# Binding the strands and flanking loop of a Streptomyces DUF4288 protein

How do you grip a surface that is part grease, part bare backbone and part charge? Covering nonpolar side chains usually pays, but every polar group stripped of water needs a new partner. That is the problem posed by this DUF4288 domain-containing protein from Streptomyces, where strands lie beside a charged loop and a helix.

Target sequence: MTERHGIDQPTDLPFVALVVMEATTAEAGSPEGPLYQENFVLVHAPDERSARERVERRARDAETSYLNDRGQTVTWRLKAVVDVKEAEDTDLAKDADLYTRHFRDWAAYARVEPLLPRDGEPA

Starting 86-residue minibinder: MSDEEKKHLLRLLKDMIDALKKAGIKGLDEFSEYMRKEVEEEFEKNGNRREAVRALLRDFLELRRKYGNIDALSRIIQLLQRMLIF

Predicted starting complex, target first:
């Protein structure tokens, strides 16, 4: 397993990955159900296949368990590596576009995006 | 229940410190003791782990400023952030 790989490899390229992790409790009856965490992850690798492998390894290494405030065991597991793309702008010391996706259905997006203001609320 | 949460957090703290030592960071014994006392104090004051976890997160963020972007430290910070959410 190679760590700090990207800095020592001048041919490495920056990739941004969209990774979803899932947290569950041992008890099936958690009222809130699972919690999902969406991560935008930067890795350096020579190609997309290698980047995906690094992203998966990193996500698996981040799997863990602990007791929460209610005394339940919470377990975090990799749910999906949704996408891996070469970064759109590689100069991260400046304002940069890292990851772009396109869609057409605003209503569907608004139903599921918890960070959007609700209809009628001030900005 | 609060006492069990405290014991579990202290065990996690020990594991976090051990991971940093394996990653080559030295001189952590005094810092580890400081953080342990901090956990005890926050549990006594608040009766739950949330503020203790928040205090540890601040401490490890400070360590990251000092030692840089080390994988073990990034994972510790991520774990603590997760515990504040779930």
């Amino acid at each position: 397993m190679t760590e700090r790989h990207g800095i020592d490899q001048p041919t490495d390229l920056p990739f941004v990955a969209l990774v979803v992790m899932e947290a569950t409790t041992a008890e099936a009856g958690s009222p809130e159900g699972p919690l999902y965490q969406e991560n935008f992850v930067l890795v350096h690798a020579p190609d997309e296949r290698s980047a995906r492998e690094r992203v998966e390894r990193r996500a698996r290494d981040a799997e863990t368990s602990y007791l929460n405030d209610r005394g339940q065991t919470v377990t975090w597991r990799l749910k999906a590596v949704v996408d891996v793309k070469e970064a759109e702008d590689t100069d991260l010391a400046k304002d940069a576009d890292l990851y772009t996706r396109h869609f057409r259905d605003w209503a569907a997006y608004a139903r599921v995006e918890p960070l959007l203001p609700r209809d009628g609320e001030p900005a | 229940m609060s006492d069990e949460e405290k014991k579990h957090l202290l065990r996690l703290l020990k594991d976090m410190i051990d991971a940093l030592k394996k990653a080559g960071i030295k001189g952590l014994d005094e810092f580890s003791e400081y953080m342990r006392k901090e956990v005890e104090e926050e549990f006594e004051k608040n009766g739950n782990r949330r503020e203790a976890v928040r205090a540890l997160l601040r401490d490890f963020l400070e360590l990251r400023r000092k030692y840089g972007n080390i994988d073990a430290l990034s994972r510790i910070i991520q774990l603590l952030q997760r515990m504040l959410i779930f």

All structures and binding effects here are model predictions, and none is an experimental finding. Each step mutates the parent, meaning the best design so far.

## Helix 4 and the target's Asp69 loop

Would you expect E4K with R82Q to help this binder engage the target? No, predicted engagement seems unaffected, and the parent stays. Binder Glu4 only grazes target Leu67, so Lys4 has little to lose. Gln82 gives up arginine's hydrogen bond to the target's Ala62 backbone but keeps those to Gln37 and Tyr66, and still rests against Trp76.

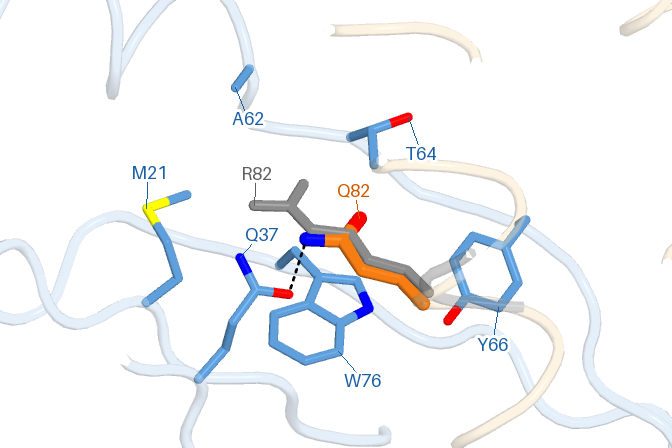
R82Q near target Gln37, Tyr66 and Trp76, with the old side chain gray, the new one orange and target residues blue. Throughout, dashed lines are the polar contacts of just the one model drawn; the text follows the consensus of the predictions, so the two can differ.

What is R49Q likely to do to binding? The model expects it to enhance binding, and we carry it forward. In helix 3, Gln49 trades arginine's salt bridge with target Asp69 for a hydrogen bond to the Asn68 backbone, keeping the one to Leu67. Binder His8 also gains a bond to that Leu67 backbone. An amide, both donor and acceptor, may suit this stretch better than a charge.

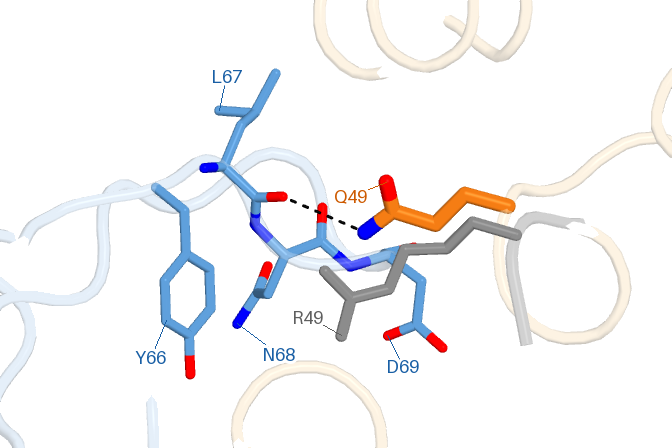
R49Q beside target Leu67, Asn68 and Asp69.

Can we order R82D with M83F without worrying about binding? No, predicted binding drops sharply, so we keep the parent. Binder Arg82 and Met83 both lie against target Tyr66, and the variant cannot be placed reliably. Short, charged aspartate may be a poor partner for aromatic rings, but the mutations share the blame.

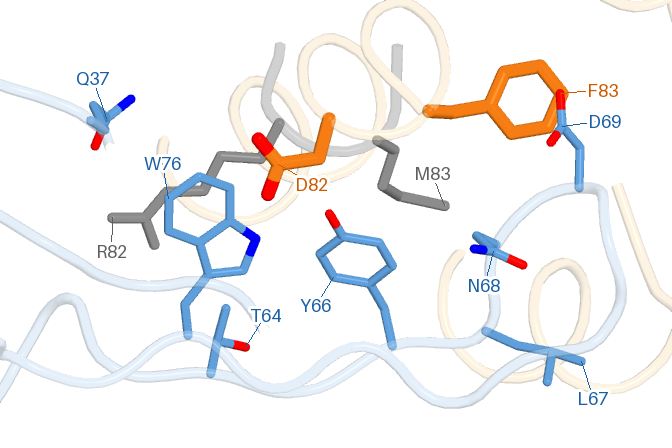
R82D and M83F laid onto the parent's pose, near target Gln37, Tyr66 and Trp76.

How do I85L and F86Y change affinity? The prediction is that they lower it, and neither is kept. Binder Ile85 just brushes target Leu35, while the terminal Phe86 nestles among Ala23, Thr24, Thr25, Leu35 and Val74. A hydroxyl may be unwelcome in this largely nonpolar patch, though no dependable pose emerges to show it.

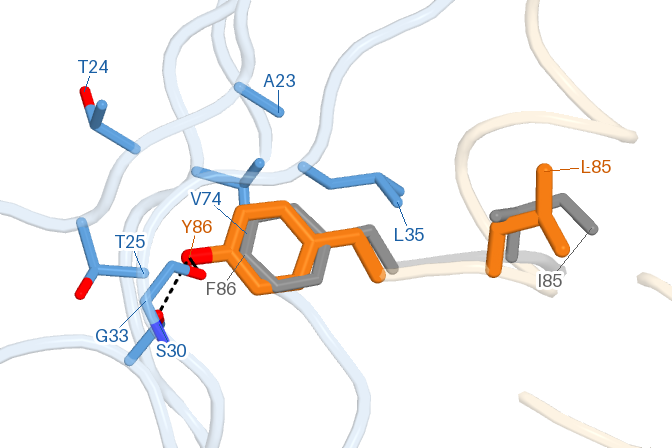
F86Y and I85L near target Ala23, Thr25, Leu35 and Val74.

## Around the target's Tyr66 and Leu67

Predict the consequence of E5L with H8A. Engagement is computed to strengthen, giving a new parent. In helix 1, Leu5 touches target Leu67 as well as Asp69, while Ala8 surrenders histidine's hydrogen bond and its contact with Tyr66. Binder Gln49 shifts a backbone bond from target Asn68 to Asp69. Removing an acid beside Asp69 plausibly helps, although neither mutation is tested alone.

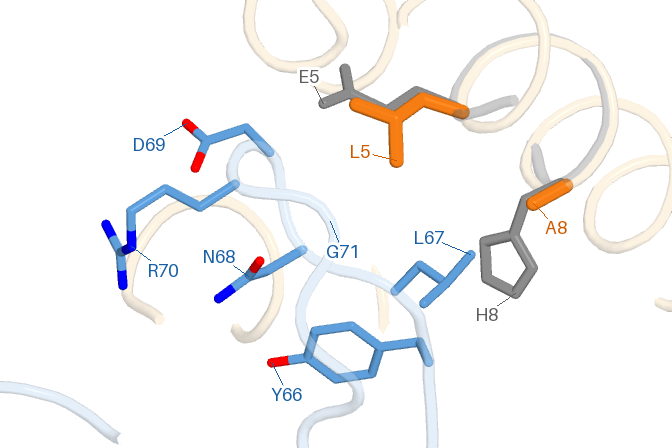
E5L and H8A beside target Tyr66, Leu67 and Asp69.

Your verdict on Q49S with I85F? Strongly detrimental in the prediction, so the parent stands. No convincing pose is found. Serine may be too short to reach the target's Leu67 and Asp69 backbone as glutamine does, or the larger ring may crowd target Leu35.

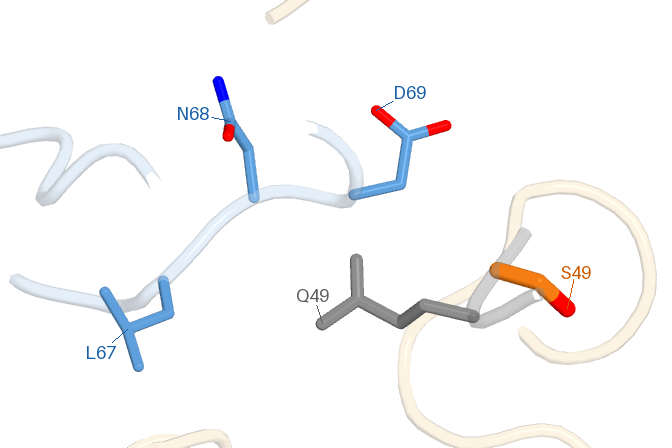
Q49S facing target Leu67, Asn68 and Asp69.

Would you expect R82W to help? No, it is predicted to hinder engagement severely here, and we set it aside. Tryptophan adds contacts with target Met21 and Thr64, and binder Ile85 settles against Leu35. But the hydrogen bond to target Ala62 goes, binder Leu5 leaves Leu67 and Asp69, and binder Gln49 stops touching Asn68. Perhaps fitting the large ring pulls the binder off the loop.

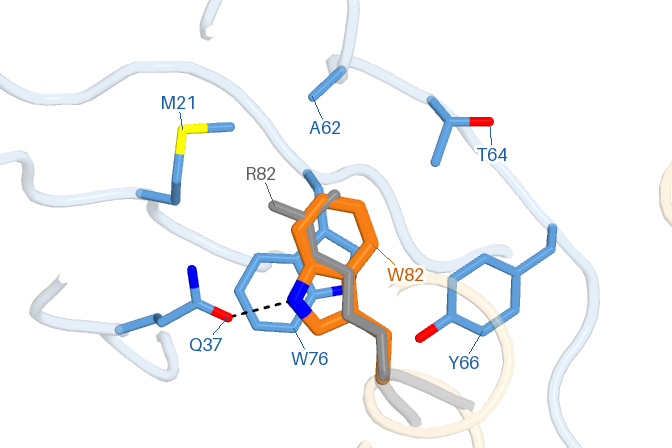
R82W among target Met21, Gln37, Thr64, Tyr66 and Trp76.

What are E4V and L79T likely to do? They are expected to enhance binding, and both join the parent. Val4 grazes target Leu67 as glutamate did, and Thr79 in helix 4 meets target Tyr66 as leucine did. The contacts do not explain the gain.

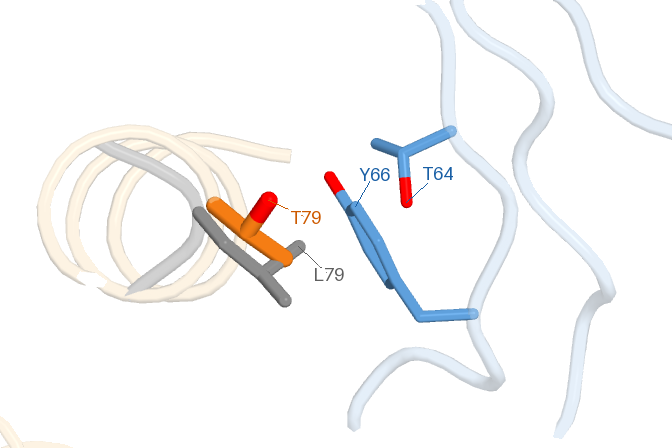
L79T next to target Thr64 and Tyr66.

Can we order the binder mutation Y67E without worry? Yes, predicted binding holds steady, though we keep the parent. Neither tyrosine nor glutamate at this helix 3 position makes lasting contact with the target.

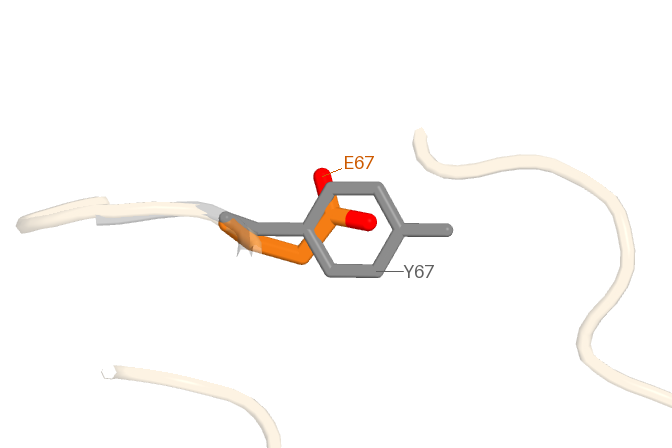
Y67E on the binder, with no target residue close enough to draw.

How do L5I and Q49R change affinity? Computed affinity falls, and we discard both. Ile5 moves from target Leu67 and Asp69 to Gly71. Arg49 recovers the Asp69 salt bridge but loses the bond to that residue's backbone, and binder Phe86 loses its backbone bond to target Asn68. This fits the earlier preference for glutamine, though isoleucine may contribute.

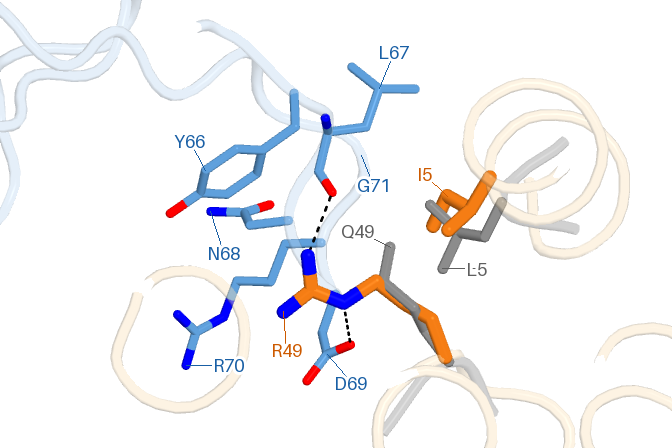
Q49R and L5I near target Leu67, Asp69 and Gly71.

## The strand face and its borders

Predict the consequence of R82M. Modelled engagement weakens, so arginine stays. Methionine keeps contact with target Tyr66 and Trp76, but its side chain cannot replace the hydrogen bonds to Gln37 and Ala62. It apparently gives up polar partners without covering new surface in return.

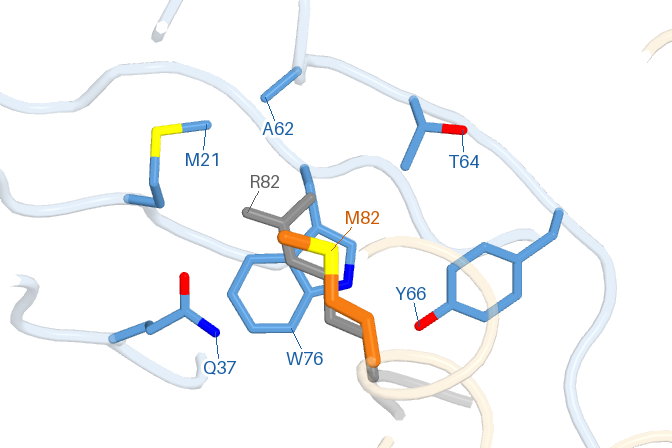
R82M near target Gln37, Ala62, Tyr66 and Trp76.

Your verdict on Q49G with I85L? Detrimental by prediction, and the parent is unchanged. Gly49 loses all of glutamine's hold on target Leu67, Asn68 and Asp69, while Leu85 loses only a faint touch on Leu35. The missing amide is the likelier cause, and glycine can also loosen a helix.

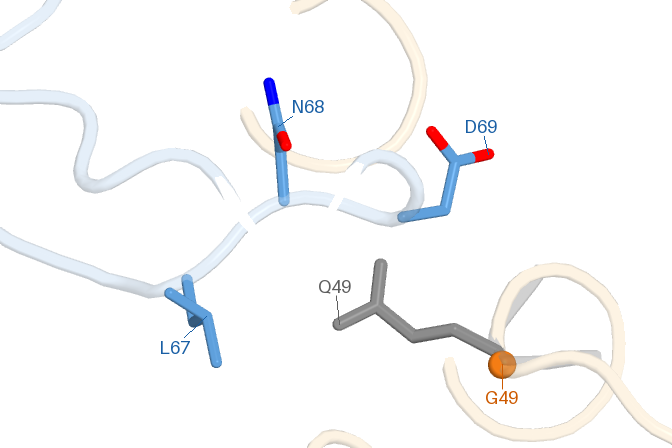
Q49G opposite target Leu67, Asn68 and Asp69.

Would you expect M83A with F86Y to help? No, the model says they hinder engagement, and neither is retained. Ala83 still touches target Tyr66, and Tyr86 keeps phenylalanine's partners, so the contacts leave this unexplained. Less cover over Tyr66 or a poorly accommodated hydroxyl could be responsible.

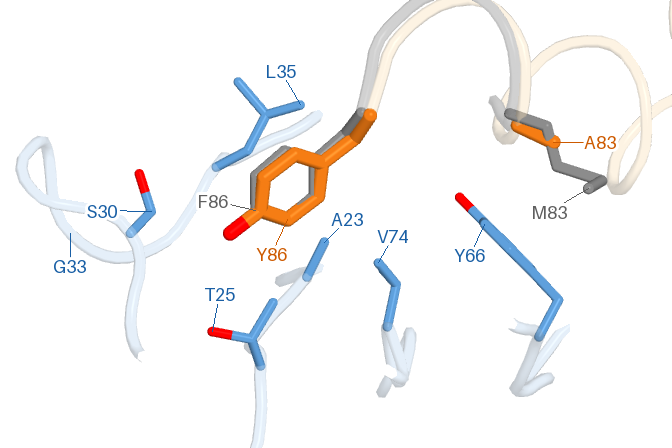
F86Y and M83A near target Ala23, Leu35, Tyr66 and Val74.

What are R75N and R82W likely to do together? They are predicted to enhance binding, and become the new parent. Where Arg75 merely leaned on target Asp61, Asn75 hydrogen-bonds to its backbone and touches Ala62. Trp82 spreads across target Met21, Gln37, Thr64, Tyr66 and Trp76, this time with the binder's loop contacts intact. Why the reversal? Asn75, or the Val4 and Thr79 acquired since, may let the ring settle, but we cannot say which.

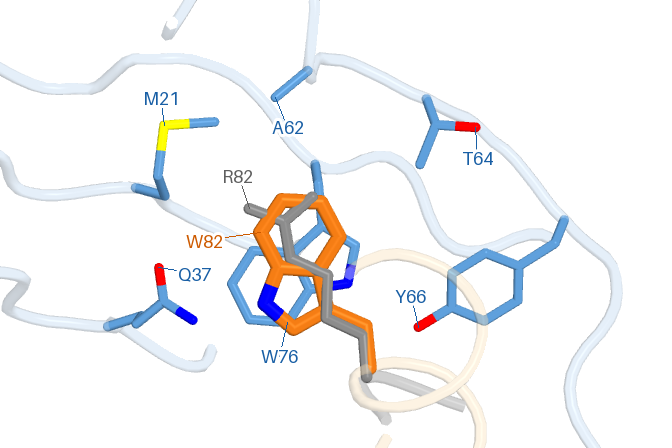
R82W against target Met21, Gln37, Thr64, Tyr66 and Trp76.

## The target's Asp61, Asp69 and Tyr66

Can we order R50K with N75H without worry? Yes, binding is expected to hold steady, and the parent remains. Lys50 preserves arginine's salt bridge with target Asp69. His75 lies against target Asp61 and Ala62 without asparagine's hydrogen bond, suggesting that bond is dispensable.

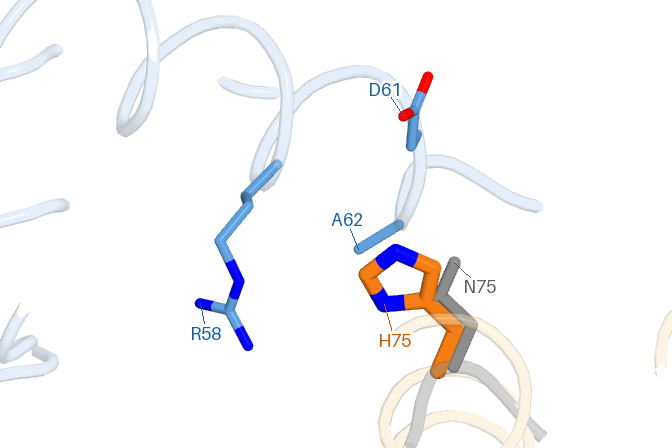
N75H beside target Arg58, Asp61 and Ala62.

How do L12A and R50E change affinity? Predicted affinity declines, so we leave them behind. Ala12 loses a marginal contact with target Tyr66, and Glu50 abandons the salt bridge with target Asp69. Binder Trp82 gains a hydrogen bond to target Gln37, while binder Gln49 slips from Asn68. Charge reversal is the natural suspect, though it is not isolated.

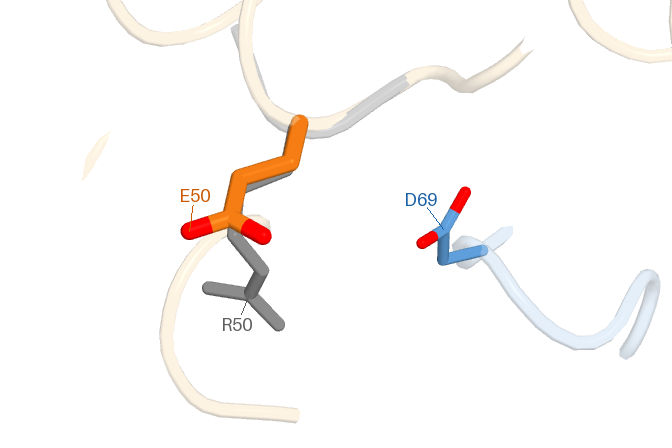
R50E near target Asp69.

Predict the consequence of M83F. Computed engagement weakens, and methionine stays. Phe83 adds a backbone hydrogen bond to target Tyr66 and reaches Asn68, but binder Gln49 loses its own contact with Asn68. The rigid ring may intrude where flexible methionine fits.

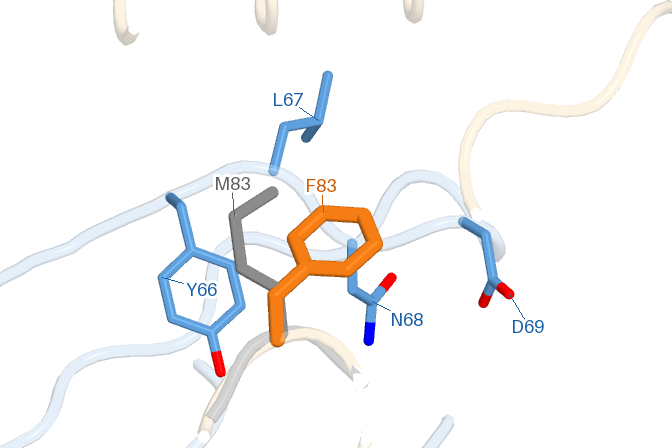
M83F beside target Tyr66 and Asn68.

## What the target asks of a binder

The best design carries E4V, E5L, H8A, R49Q, R75N, L79T and R82W. It is predicted to bind far better than the start, with a confidently modelled interface.

Final sequence: MSDVLKKALLRLLKDMIDALKKAGIKGLDEFSEYMRKEVEEEFEKNGNQREAVRALLRDFLELRRKYGNIDALSNIIQTLQWMLIF

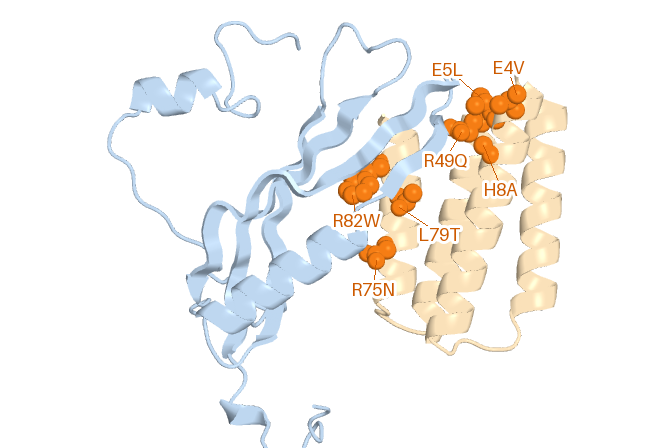
The final complex, target pale blue and binder pale orange, with side chains that differ from the start as orange spheres.

On the strands, the predictions favor binder Thr79, Trp82 and Met83 around target Tyr66, with Phe86 over Ala23, Leu35 and Val74. Tryptophan is favored only in the later setting, with Val4, Asn75 and Thr79. Earlier, arginine or glutamine serves better at position 82.

Along the target's Leu67 to Asp69 stretch, they favor binder Gln49 bonding to backbone, a positive charge at 50, and nonpolar Leu5 and Ala8. At the target's helix, binder Asp71 pairs with Arg58, and position 75 accepts asparagine or histidine.

They argue against arginine at binder position 49, methionine at 82 and phenylalanine at 83. Serine or glycine at 49, acids at 50 or 82, and tyrosine at 86 also look risky, though each is tried only alongside another mutation. Above all, the predictions caution against gaining contacts on the strands at the cost of those at the loop.